# Antibody Fv replacements against an archaeal KEOPS subunit

The target is a subunit of the KEOPS complex from a Candidatus Bathyarchaeota archaeon, possibly a single domain of that protein. The binding site spans several strands, their adjoining loops and part of a helix, and mixes hydrophobic side chains with lysines and glutamates.

Target sequence: MKAEIKIFYKNENHAEAIAKALQPDNFSTPPKIKVKTINVKNIVVSKVECKKKIESFIETIDDLLRCLQVAENILKKL

Starting Fv: VH: EVQLVESGGGLVQPGGSLRLSCAASEFIISKHEMSWVRQAPGKGLEWVSVIDEDGTTYYADSVKGRFTISRDNSKNTLYLQMNSLRAEDTGVYYCARENRRLIIYWGQGTLVTVSS VL: DIQMTQSPSSLSASVGDRVTITCQASQDIDDYLNWYQQKPGKAPKLLIFDAYIKLTGVPSRFSASGSGTDFTFTISSLQPEDIATYYCHQGYSNPQTFGQGTRLEIK

In silico complex, binder last:
């Protein structure tokens, strides 16, 4: 199972900050799920790949989106 | 917008030296991976070298021991020192900005010609 | 070093044709395979990264797939503005490497 999440930001600095916040080291990733996040200019792209149960896949996407919301709230206060 | 402007290309004899410069604007080069990619006339792309945020450097085998990538953070400028130049080093040299080995921003290139 | 073998080296096709370019890595590079387009006299442009992810603004006729060692780039219906040289590139490890390129022309 694979999912791609693209998010558009106002400028590249915001996208870089979000992509850094979404690195695997900054949230829990199950052992058999791959999460890759990179920014390309003002766009953040997260790729989630799971070779296992859909429930684990959905949980990982939910955790990624929660990390995203936290990072965006921090950037709004700047 | 992000801009990369190369300079310092020109004609040089075999065995000679040349230093390329790349002036970066709208970003801080020490916070990014910066690289050089070259292209011989009518030929394909060849990755040459990268300097990481922490200053770690990597080189293609074809240039190891002859080329040195460096930067001056106070001038926001990337360099490529090319020594012991050979005819096969002839080409257009692009300055580039990477993100984890993905090349996203390119300059317009500067031509290096190695000929007697 | 990881060697990238791209095929074909040149290709001539008609407008509306399906075009397929292949790239083979000398070792498993997972999905760290990128596709660049270069028009004459210009710097290369990133089209597709991580085997299949298209940048914004890349037309829907462009697609790519693969993992491990075998990768494919497809233009489903060739347009005149697609005339360029296409390169695969591995971002798996340094030193990074490109395929030798595929020059695409319109008949």
């Amino acid at each position: 199972m694979k999912a791609e999440i693209k998010i558009f930001y106002k400028n590249e600095n915001h996208a870089e900050a979000i992509a850094k916040a979404l690195q695997p080291d900054n949230f829990s990733t199950p052992p058999k799920i791959k999460v890759k996040t990179i920014n390309v200019k003002n766009i953040v792209v997260s790729k989630v790949e799971c070779k296992k149960k859909i429930e684990s896949f959905i949980e990982t996407i939910d955790d990624l989106l929660r990390c995203l919301q936290v990072a965006e709230n921090i950037l709004k206060k700047l | 917008e992000v801009q990369l402007v190369e300079s310092g290309g020109g004609l040089v004899q075999p065995g000679g030296s040349l230093r390329l410069s790349c002036a970066a604007s709208e970003f801080i080069i020490s916070k990014h991976e910066m690289s050089w990619v070259r292209q011989a006339p009518g030929k394909g792309l060849e990755w040459v070298s990268v300097i990481d945020e922490d200053g770690t450097t990597y080189y293609a085998d074809s240039v190891k021991g002859r080329f040195t990538i460096s930067r001056d953070n106070s001038k926001n400028t990337l360099y490529l020192q090319m020594n012991s130049l050979r005819a096969e080093d002839t080409g257009v040299y692009y300055c580039a900005r990477e993100n984890r080995r993905l090349i996203i921003y390119w300059g317009q290139g500067t031509l290096v010609t190695v000929s007697s | 070093d990881i060697q990238m073998t791209q095929s074909p080296s040149s290709l001539s096709a008609s407008v509306g044709d399906r075009v397929t370019i292949t790239c083979q890595a000398s070792q498993d590079i997972d999905d760290y395979l990128n596709w660049y387009q270069q028009k004459p006299g210009k710097a290369p442009k990133l089209l597709i990264f991580d085997a299949y992810i298209k940048l914004t603004g890349v037309p829907s006729r462009f697609s790519a797939s693969g993992s491990g060692t075998d990768f494919t780039f497809t233009i489903s219906s060739l347009q005149p503005e697609d005339i360029a040289t296409y390169y695969c590139h591995q971002g798996y490890s340094n030193p990074q490497t490109f395929g030798q390129g595929t020059r695409l022309e319109i008949k």

Residues are numbered sequentially along each chain, not by an antibody scheme. All structures are computer models, and all binding effects are predicted from them, not measured. Each step is compared with the working design, the best so far, and only replacements that improve on it are carried forward.

## VL contacts with the strands

The first step replaces Y with F at VL position 32, in CDR-L1, where the tyrosine lies against target K36. Where this replacement is made, predicted affinity falls. The variant has no reliable pose, so its contacts are unknown. Only a hydroxyl is removed, which suggests that a polar group is useful near the lysine.

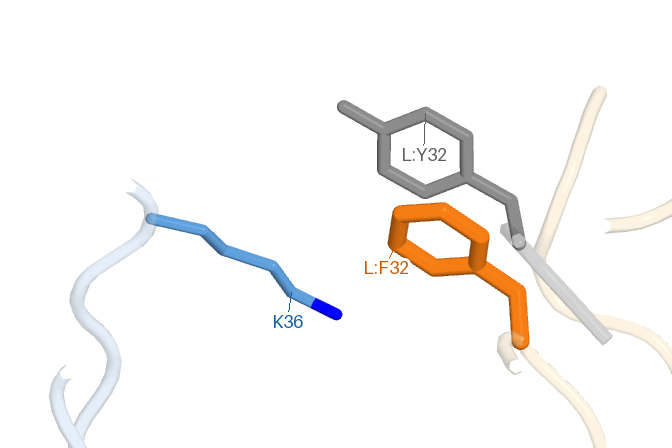
Y to F at VL position 32 near target K36, with the old side chain in gray, the new one in orange and target residues in blue. Only one of the repeated predictions is pictured each time, with dashes for its possible hydrogen bonds; the description keeps to bonds found in a majority of the models.

The next step combines D to S at VL position 30 with F to N at VL framework position 49. D30 forms salt bridges with target K34 and K36, and F49 rests on target V40 and V45. What the pair does to predicted binding is weaken it sharply. No dependable pose emerges. A negative charge and a hydrophobic ring are removed together, so either could be responsible.

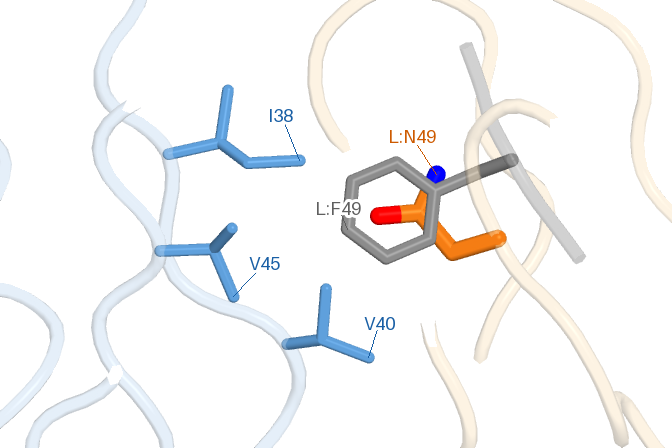
F to N at VL position 49, with target I38, V40 and V45.

F to S at VL position 49 changes only the ring that covers target V40 and V45. When this replacement is modeled, the complex is strongly destabilized. The pose is again uncertain, but losing F49 is enough for a large predicted loss, probably because a small polar side chain leaves the valines uncovered.

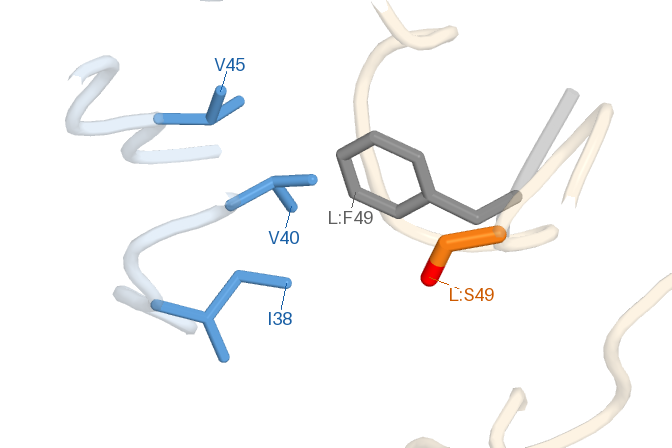
F to S at VL position 49, with target I38, V40 and V45.

## CDR-H1 and the CDR-H3 and CDR-L1 loops

In CDR-H1, H to R at VH position 32 replaces a histidine that only grazes E16 on the target helix. The replacement is expected to raise affinity, and it enters the working design. The arginine forms a salt bridge with E16, although the one between VL D50 and target K47 disappears. Its longer reach plausibly turns a marginal contact into a useful one.

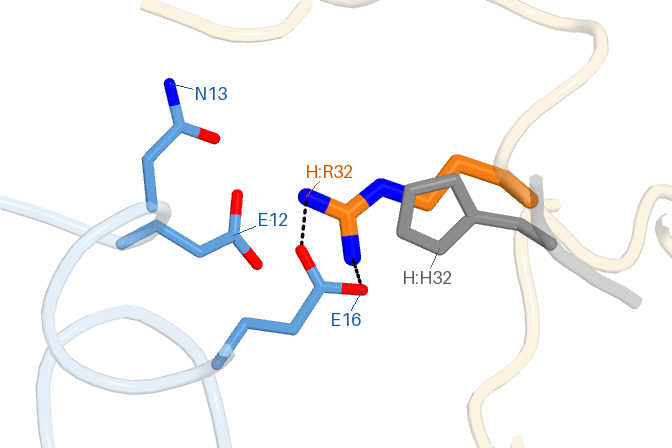
H to R at VH position 32, with target E12, N13 and E16.

L to V at VH position 102, in CDR-H3, is paired with Y to Q at VL position 32. In the working design, L102 sits against target I38 and Y32 against target K36. Where both replacements are made, predicted affinity climbs, and both are kept.

The pose shifts, leaving V102 on target V40 and Q32 in faint contact with target K47. VL F49 gains target I43, and VL D50 recovers its salt bridge to K47. However, VL D31 approaches the like-charged target E4, and VH N99 and R100 lose some contacts along target T37 to N39. The smaller side chains may let the Fv settle better on the strands, but neither can be credited alone.

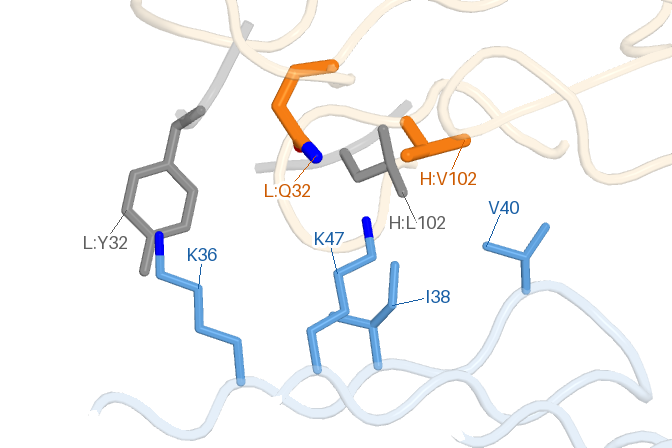
L to V at VH position 102 and Y to Q at VL position 32, with target K36, I38, V40 and K47.

## Around the V40 patch and E12

F to Y at VL position 49 adds a hydroxyl to the ring that now covers target V40, I43 and V45. What this does to modeled binding is weaken it greatly, and it is rejected. No trustworthy pose is found. Since serine also fares badly, the position seems to need both bulk and a nonpolar surface.

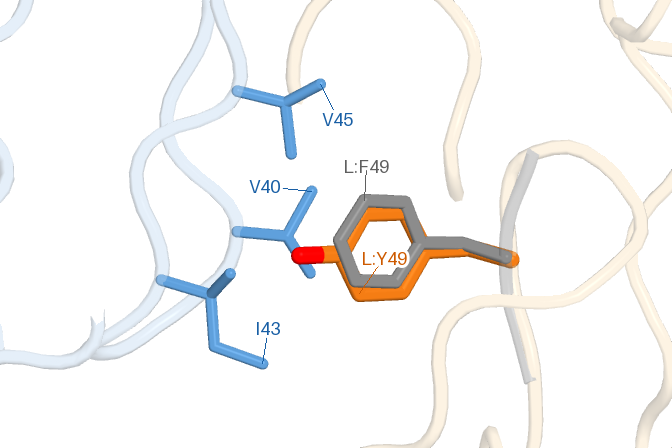
F to Y at VL position 49, laid onto the earlier design's pose, with target V40, I43 and V45.

Y to K at VH position 105 replaces a CDR-H3 tyrosine that hydrogen bonds to target E12 and lies against both E12 and K41. When the lysine is modeled, the complex is severely destabilized, so the tyrosine stays. The variant cannot be placed with confidence. A lysine could pair with E12, but it lacks the ring's flat surface and may be repelled by K41.

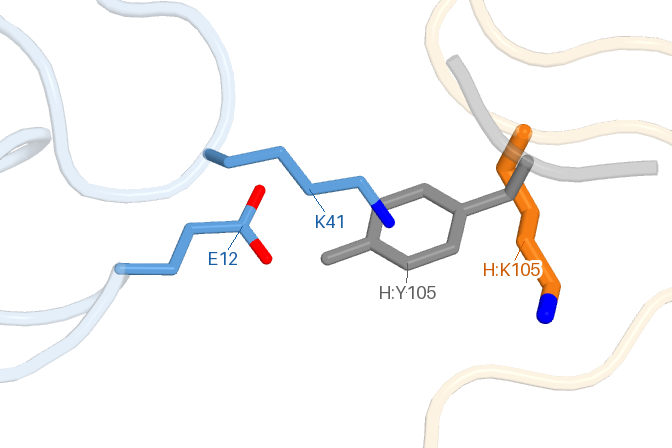
Y to K at VH position 105, with target E12 and K41.

Next to it, I to V at VH position 104 shortens a side chain that contacts target V40 and K41. The valine is expected to lower affinity and is not kept. It touches the same residues, so the contacts do not explain the loss, though one less carbon may mean a looser fit.

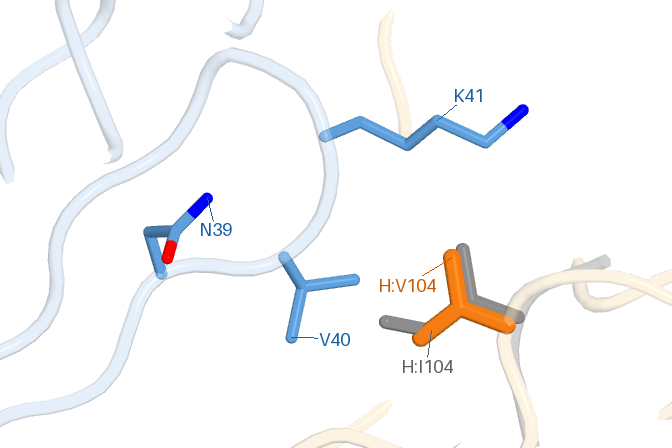
I to V at VH position 104, with target N39, V40 and K41.

In CDR-L2, L to A at VL position 55 trims a leucine that only brushes target V40, K41 and I43. Where alanine is introduced, predicted affinity drops steeply, and the leucine stays. A55 keeps just a faint contact with I43. VH V102 also loses target V40, and VL I53 loses target K6, so the leucine may support the packing around it.

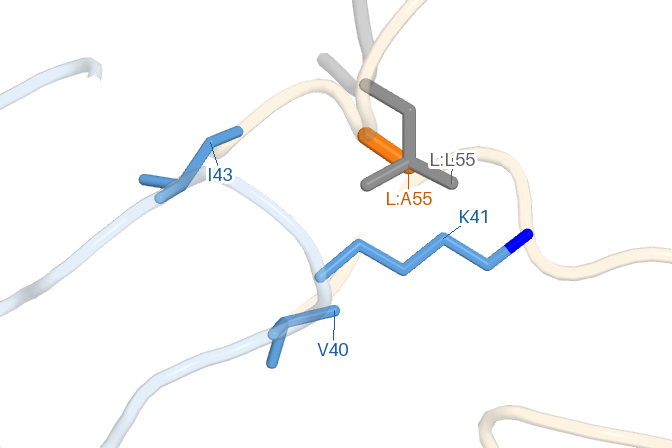
L to A at VL position 55, with target V40, K41 and I43.

R to K at VH position 97, at the base of CDR-H3, changes the residue that forms a salt bridge with target E12. What this does to predicted binding is leave it about as is, and the working design keeps arginine. K97 has no persistent target contact, and VH R32 comes near the like-charged target K20. The salt bridge appears dispensable, perhaps because VH Y105 also engages E12.

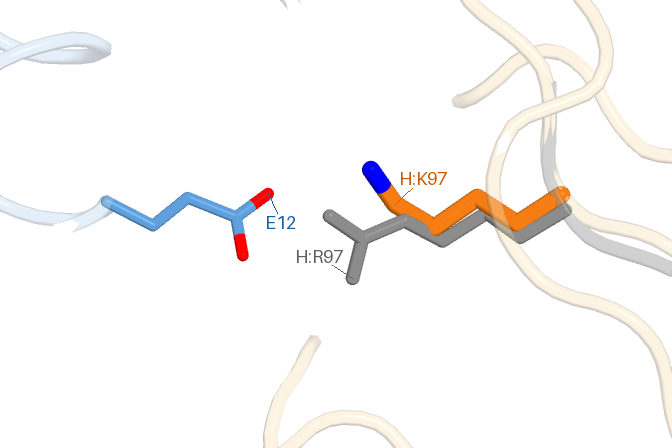
R to K at VH position 97, with target E12.

R to Q at VH position 100 replaces a CDR-H3 arginine that hydrogen bonds to target Q23 and lies on target I38. When glutamine is modeled, the complex is stabilized, and Q100 joins the working design. It keeps the I38 contact and hydrogen bonds to the backbone of target T37. New hydrogen bonds also link VH N99 to target N39 and VL Q32 to target K36. A shorter, neutral side chain probably fits better along this lysine-flanked strand.

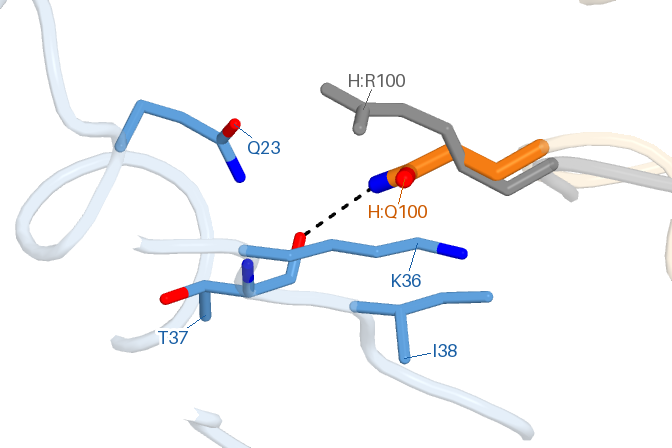
R to Q at VH position 100, with target Q23, K36, T37 and I38.

## CDR-L2 and its surroundings

I to L at VL position 53 is combined with L to I at VL position 55. I53 contacts target K6, I43 and V45, and L55 now rests on target K41. The pair is expected to lower affinity and is dropped. L53 loses I43, while I55 only skims V40, K41 and I43, although VL D50 adds packing against target K47. Size and hydrophobicity are unchanged, so branching at one or both positions probably matters.

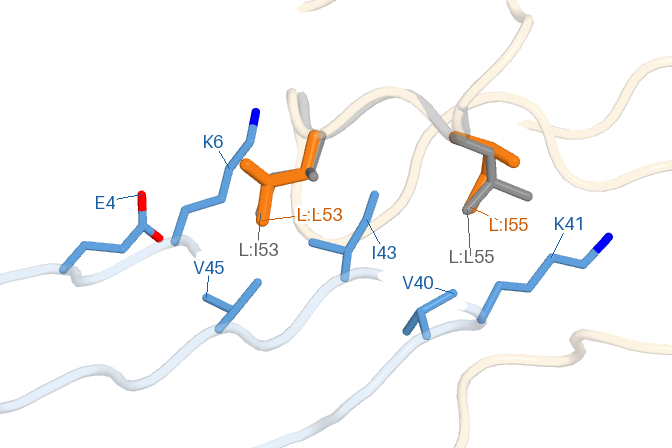
I to L at VL position 53 and L to I at VL position 55, with target E4, K6, V40, K41, I43 and V45.

Another step makes Y to E at VL position 52 and I to R at VL position 53. Y52 lies against target E4 and hydrogen bonds to it, while I53 covers target K6, I43 and V45. Where these replacements are made, predicted affinity falls sharply, and neither is kept. E52 makes no lasting contact. R53 forms a salt bridge with E4, but it sits near the like-charged K6 and loses I43. The new ion pair apparently cannot offset the lost packing and possible repulsion.

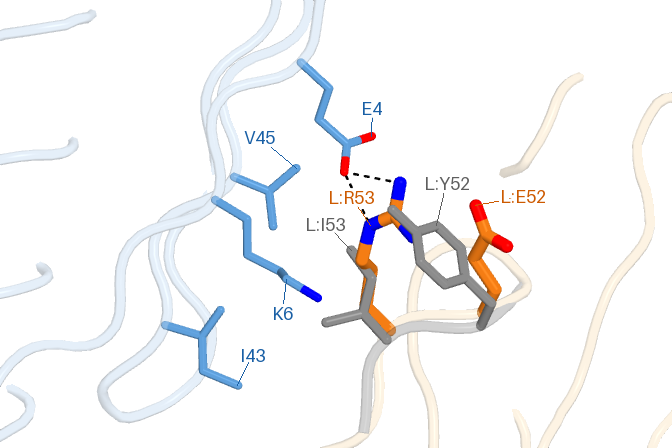
Y to E at VL position 52 and I to R at VL position 53, with target E4, K6, I43 and V45.

L to A at VL position 55 is then tested in the design carrying VH Q100, where the leucine contacts target K41. What it does to predicted binding is weaken it, plainly though less than before, and it is rejected. A55 barely reaches I43, and VL I53 loses target K6 and I43. This again suggests that L55 helps seat its neighbors.

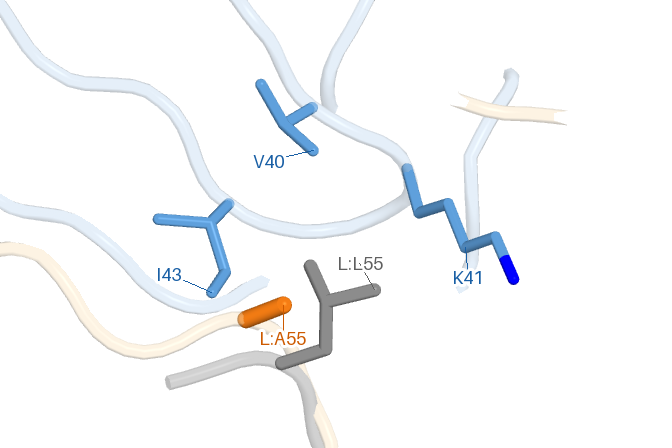
L to A at VL position 55, with target V40, K41 and I43.

Y to F at VH position 105 is paired with L to V at VL position 55. Both original residues touch target K41, and Y105 also contacts and hydrogen bonds to target E12. When the pair is modeled, the complex is destabilized, so both originals remain. F105 keeps its packing but loses the hydrogen bond. V55 makes only glancing contacts, and VL I53 again loses target K6 and I43. Either replacement could account for the decline.

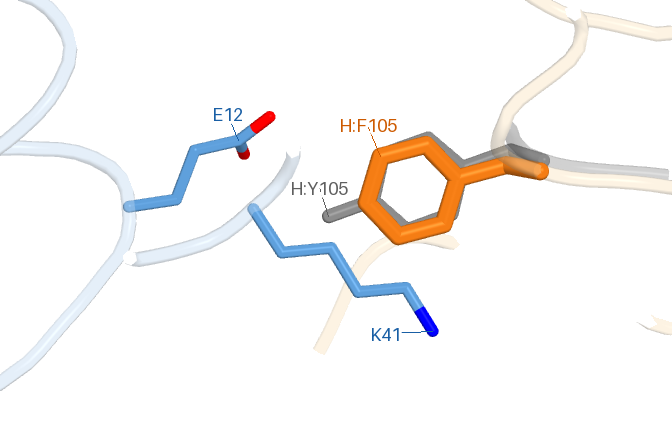
Y to F at VH position 105, with target E12 and K41.

## VH contacts near the helix

I to W at VH position 104 enlarges the side chain that lies on target V40 and K41. The tryptophan is expected to lower affinity and is not adopted. It keeps both contacts and adds target E12, so lost contacts are not the cause. With valine also unfavorable, the position seems to prefer the size and shape of isoleucine.

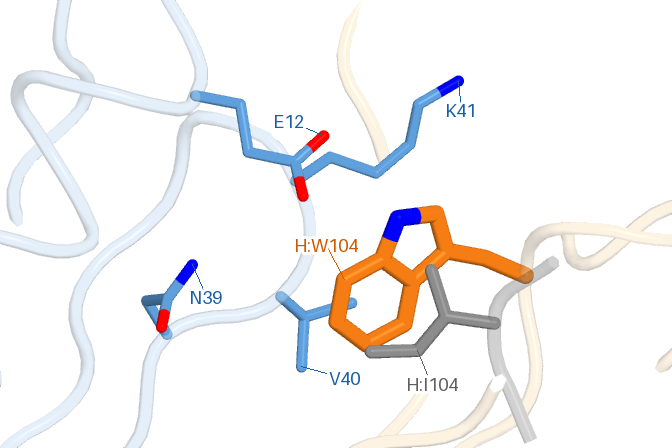
I to W at VH position 104, with target E12, N39, V40 and K41.

R to Y at VH position 97 is combined with Y to F at VH position 105. R97 forms a salt bridge with target E12, and Y105 hydrogen bonds to E12 while lying against it and K41. Where both replacements are made, predicted affinity drops heavily, and the pair is discarded. Y97 hydrogen bonds to E12, but F105 leaves E12 and hardly touches K41. Since lysine is tolerated at 97, the lost salt bridge alone is an unlikely explanation. The new ring may instead displace F105.

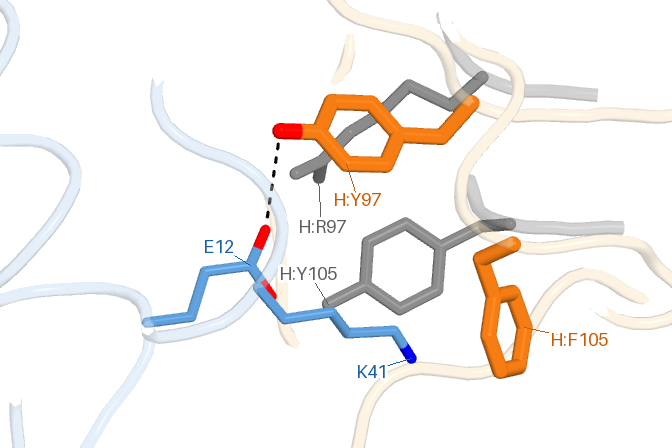
R to Y at VH position 97 and Y to F at VH position 105, with target E12 and K41.

R to Y at VH position 32 replaces the arginine that pairs with target E16. What this does to predicted binding is leave it essentially unchanged, so arginine stays. The tyrosine hydrogen bonds to E16 and lies against it. Reaching E16 with a hydrogen bond donor therefore seems to matter more than carrying a positive charge.

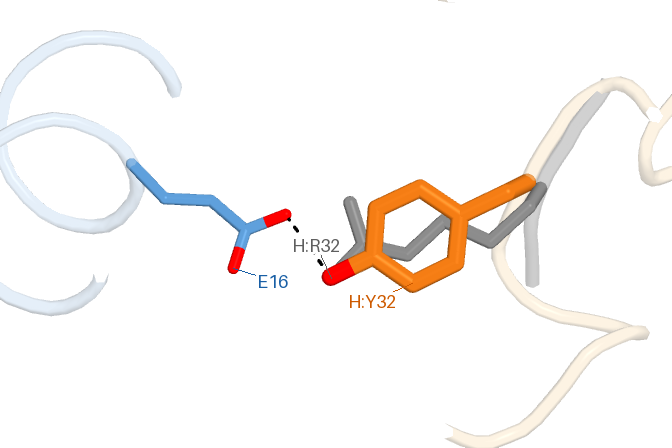
R to Y at VH position 32, with target E16.

## What the predictions favor at this site

The best design carries H to R at VH position 32, R to Q at VH position 100, L to V at VH position 102 and Y to Q at VL position 32. It is predicted to bind far better than the starting Fv, with a confidently modeled interface.

Final Fv: VH: EVQLVESGGGLVQPGGSLRLSCAASEFIISKREMSWVRQAPGKGLEWVSVIDEDGTTYYADSVKGRFTISRDNSKNTLYLQMNSLRAEDTGVYYCARENQRVIIYWGQGTLVTVSS VL: DIQMTQSPSSLSASVGDRVTITCQASQDIDDQLNWYQQKPGKAPKLLIFDAYIKLTGVPSRFSASGSGTDFTFTISSLQPEDIATYYCHQGYSNPQTFGQGTRLEIK

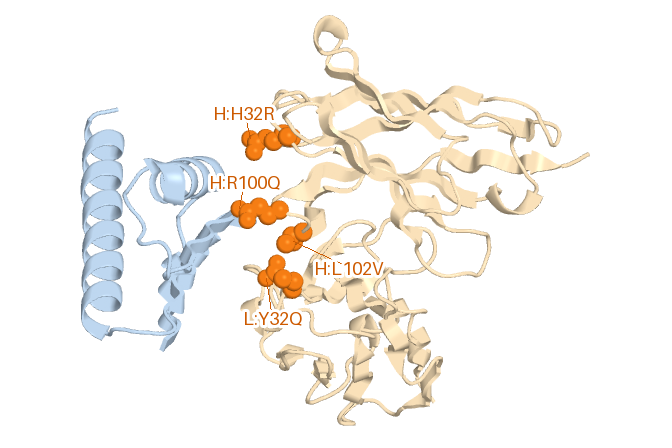
The whole final complex, with the target in pale blue, the binder in pale orange and side chains that differ from the start as orange spheres.

The predictions favor close nonpolar packing on target V40, I43, V45 and K41. VL F49 is especially sensitive, and neither a small polar residue nor an added hydroxyl suits it. VH I104 and VL L55 are preferred over every alternative tried. VL Y52 and I53, over target E4 and K6, also appear worth keeping, although they are changed only in combinations.

On the helix, the models favor tyrosine at VH position 105 against target E12, and a long hydrogen bond donor, arginine or tyrosine, at VH position 32 against target E16. VH position 97 accepts arginine or lysine. Along target K36 to N39, neutral amides are favored: VH N99, VH Q100 and VL Q32, the last supported only together with VH V102.

The predictions argue against shrinking or overfilling the packing positions, and against trading a well-seated ring or hydrophobic side chain for a charge, since acidic and basic residues lie close together on this target.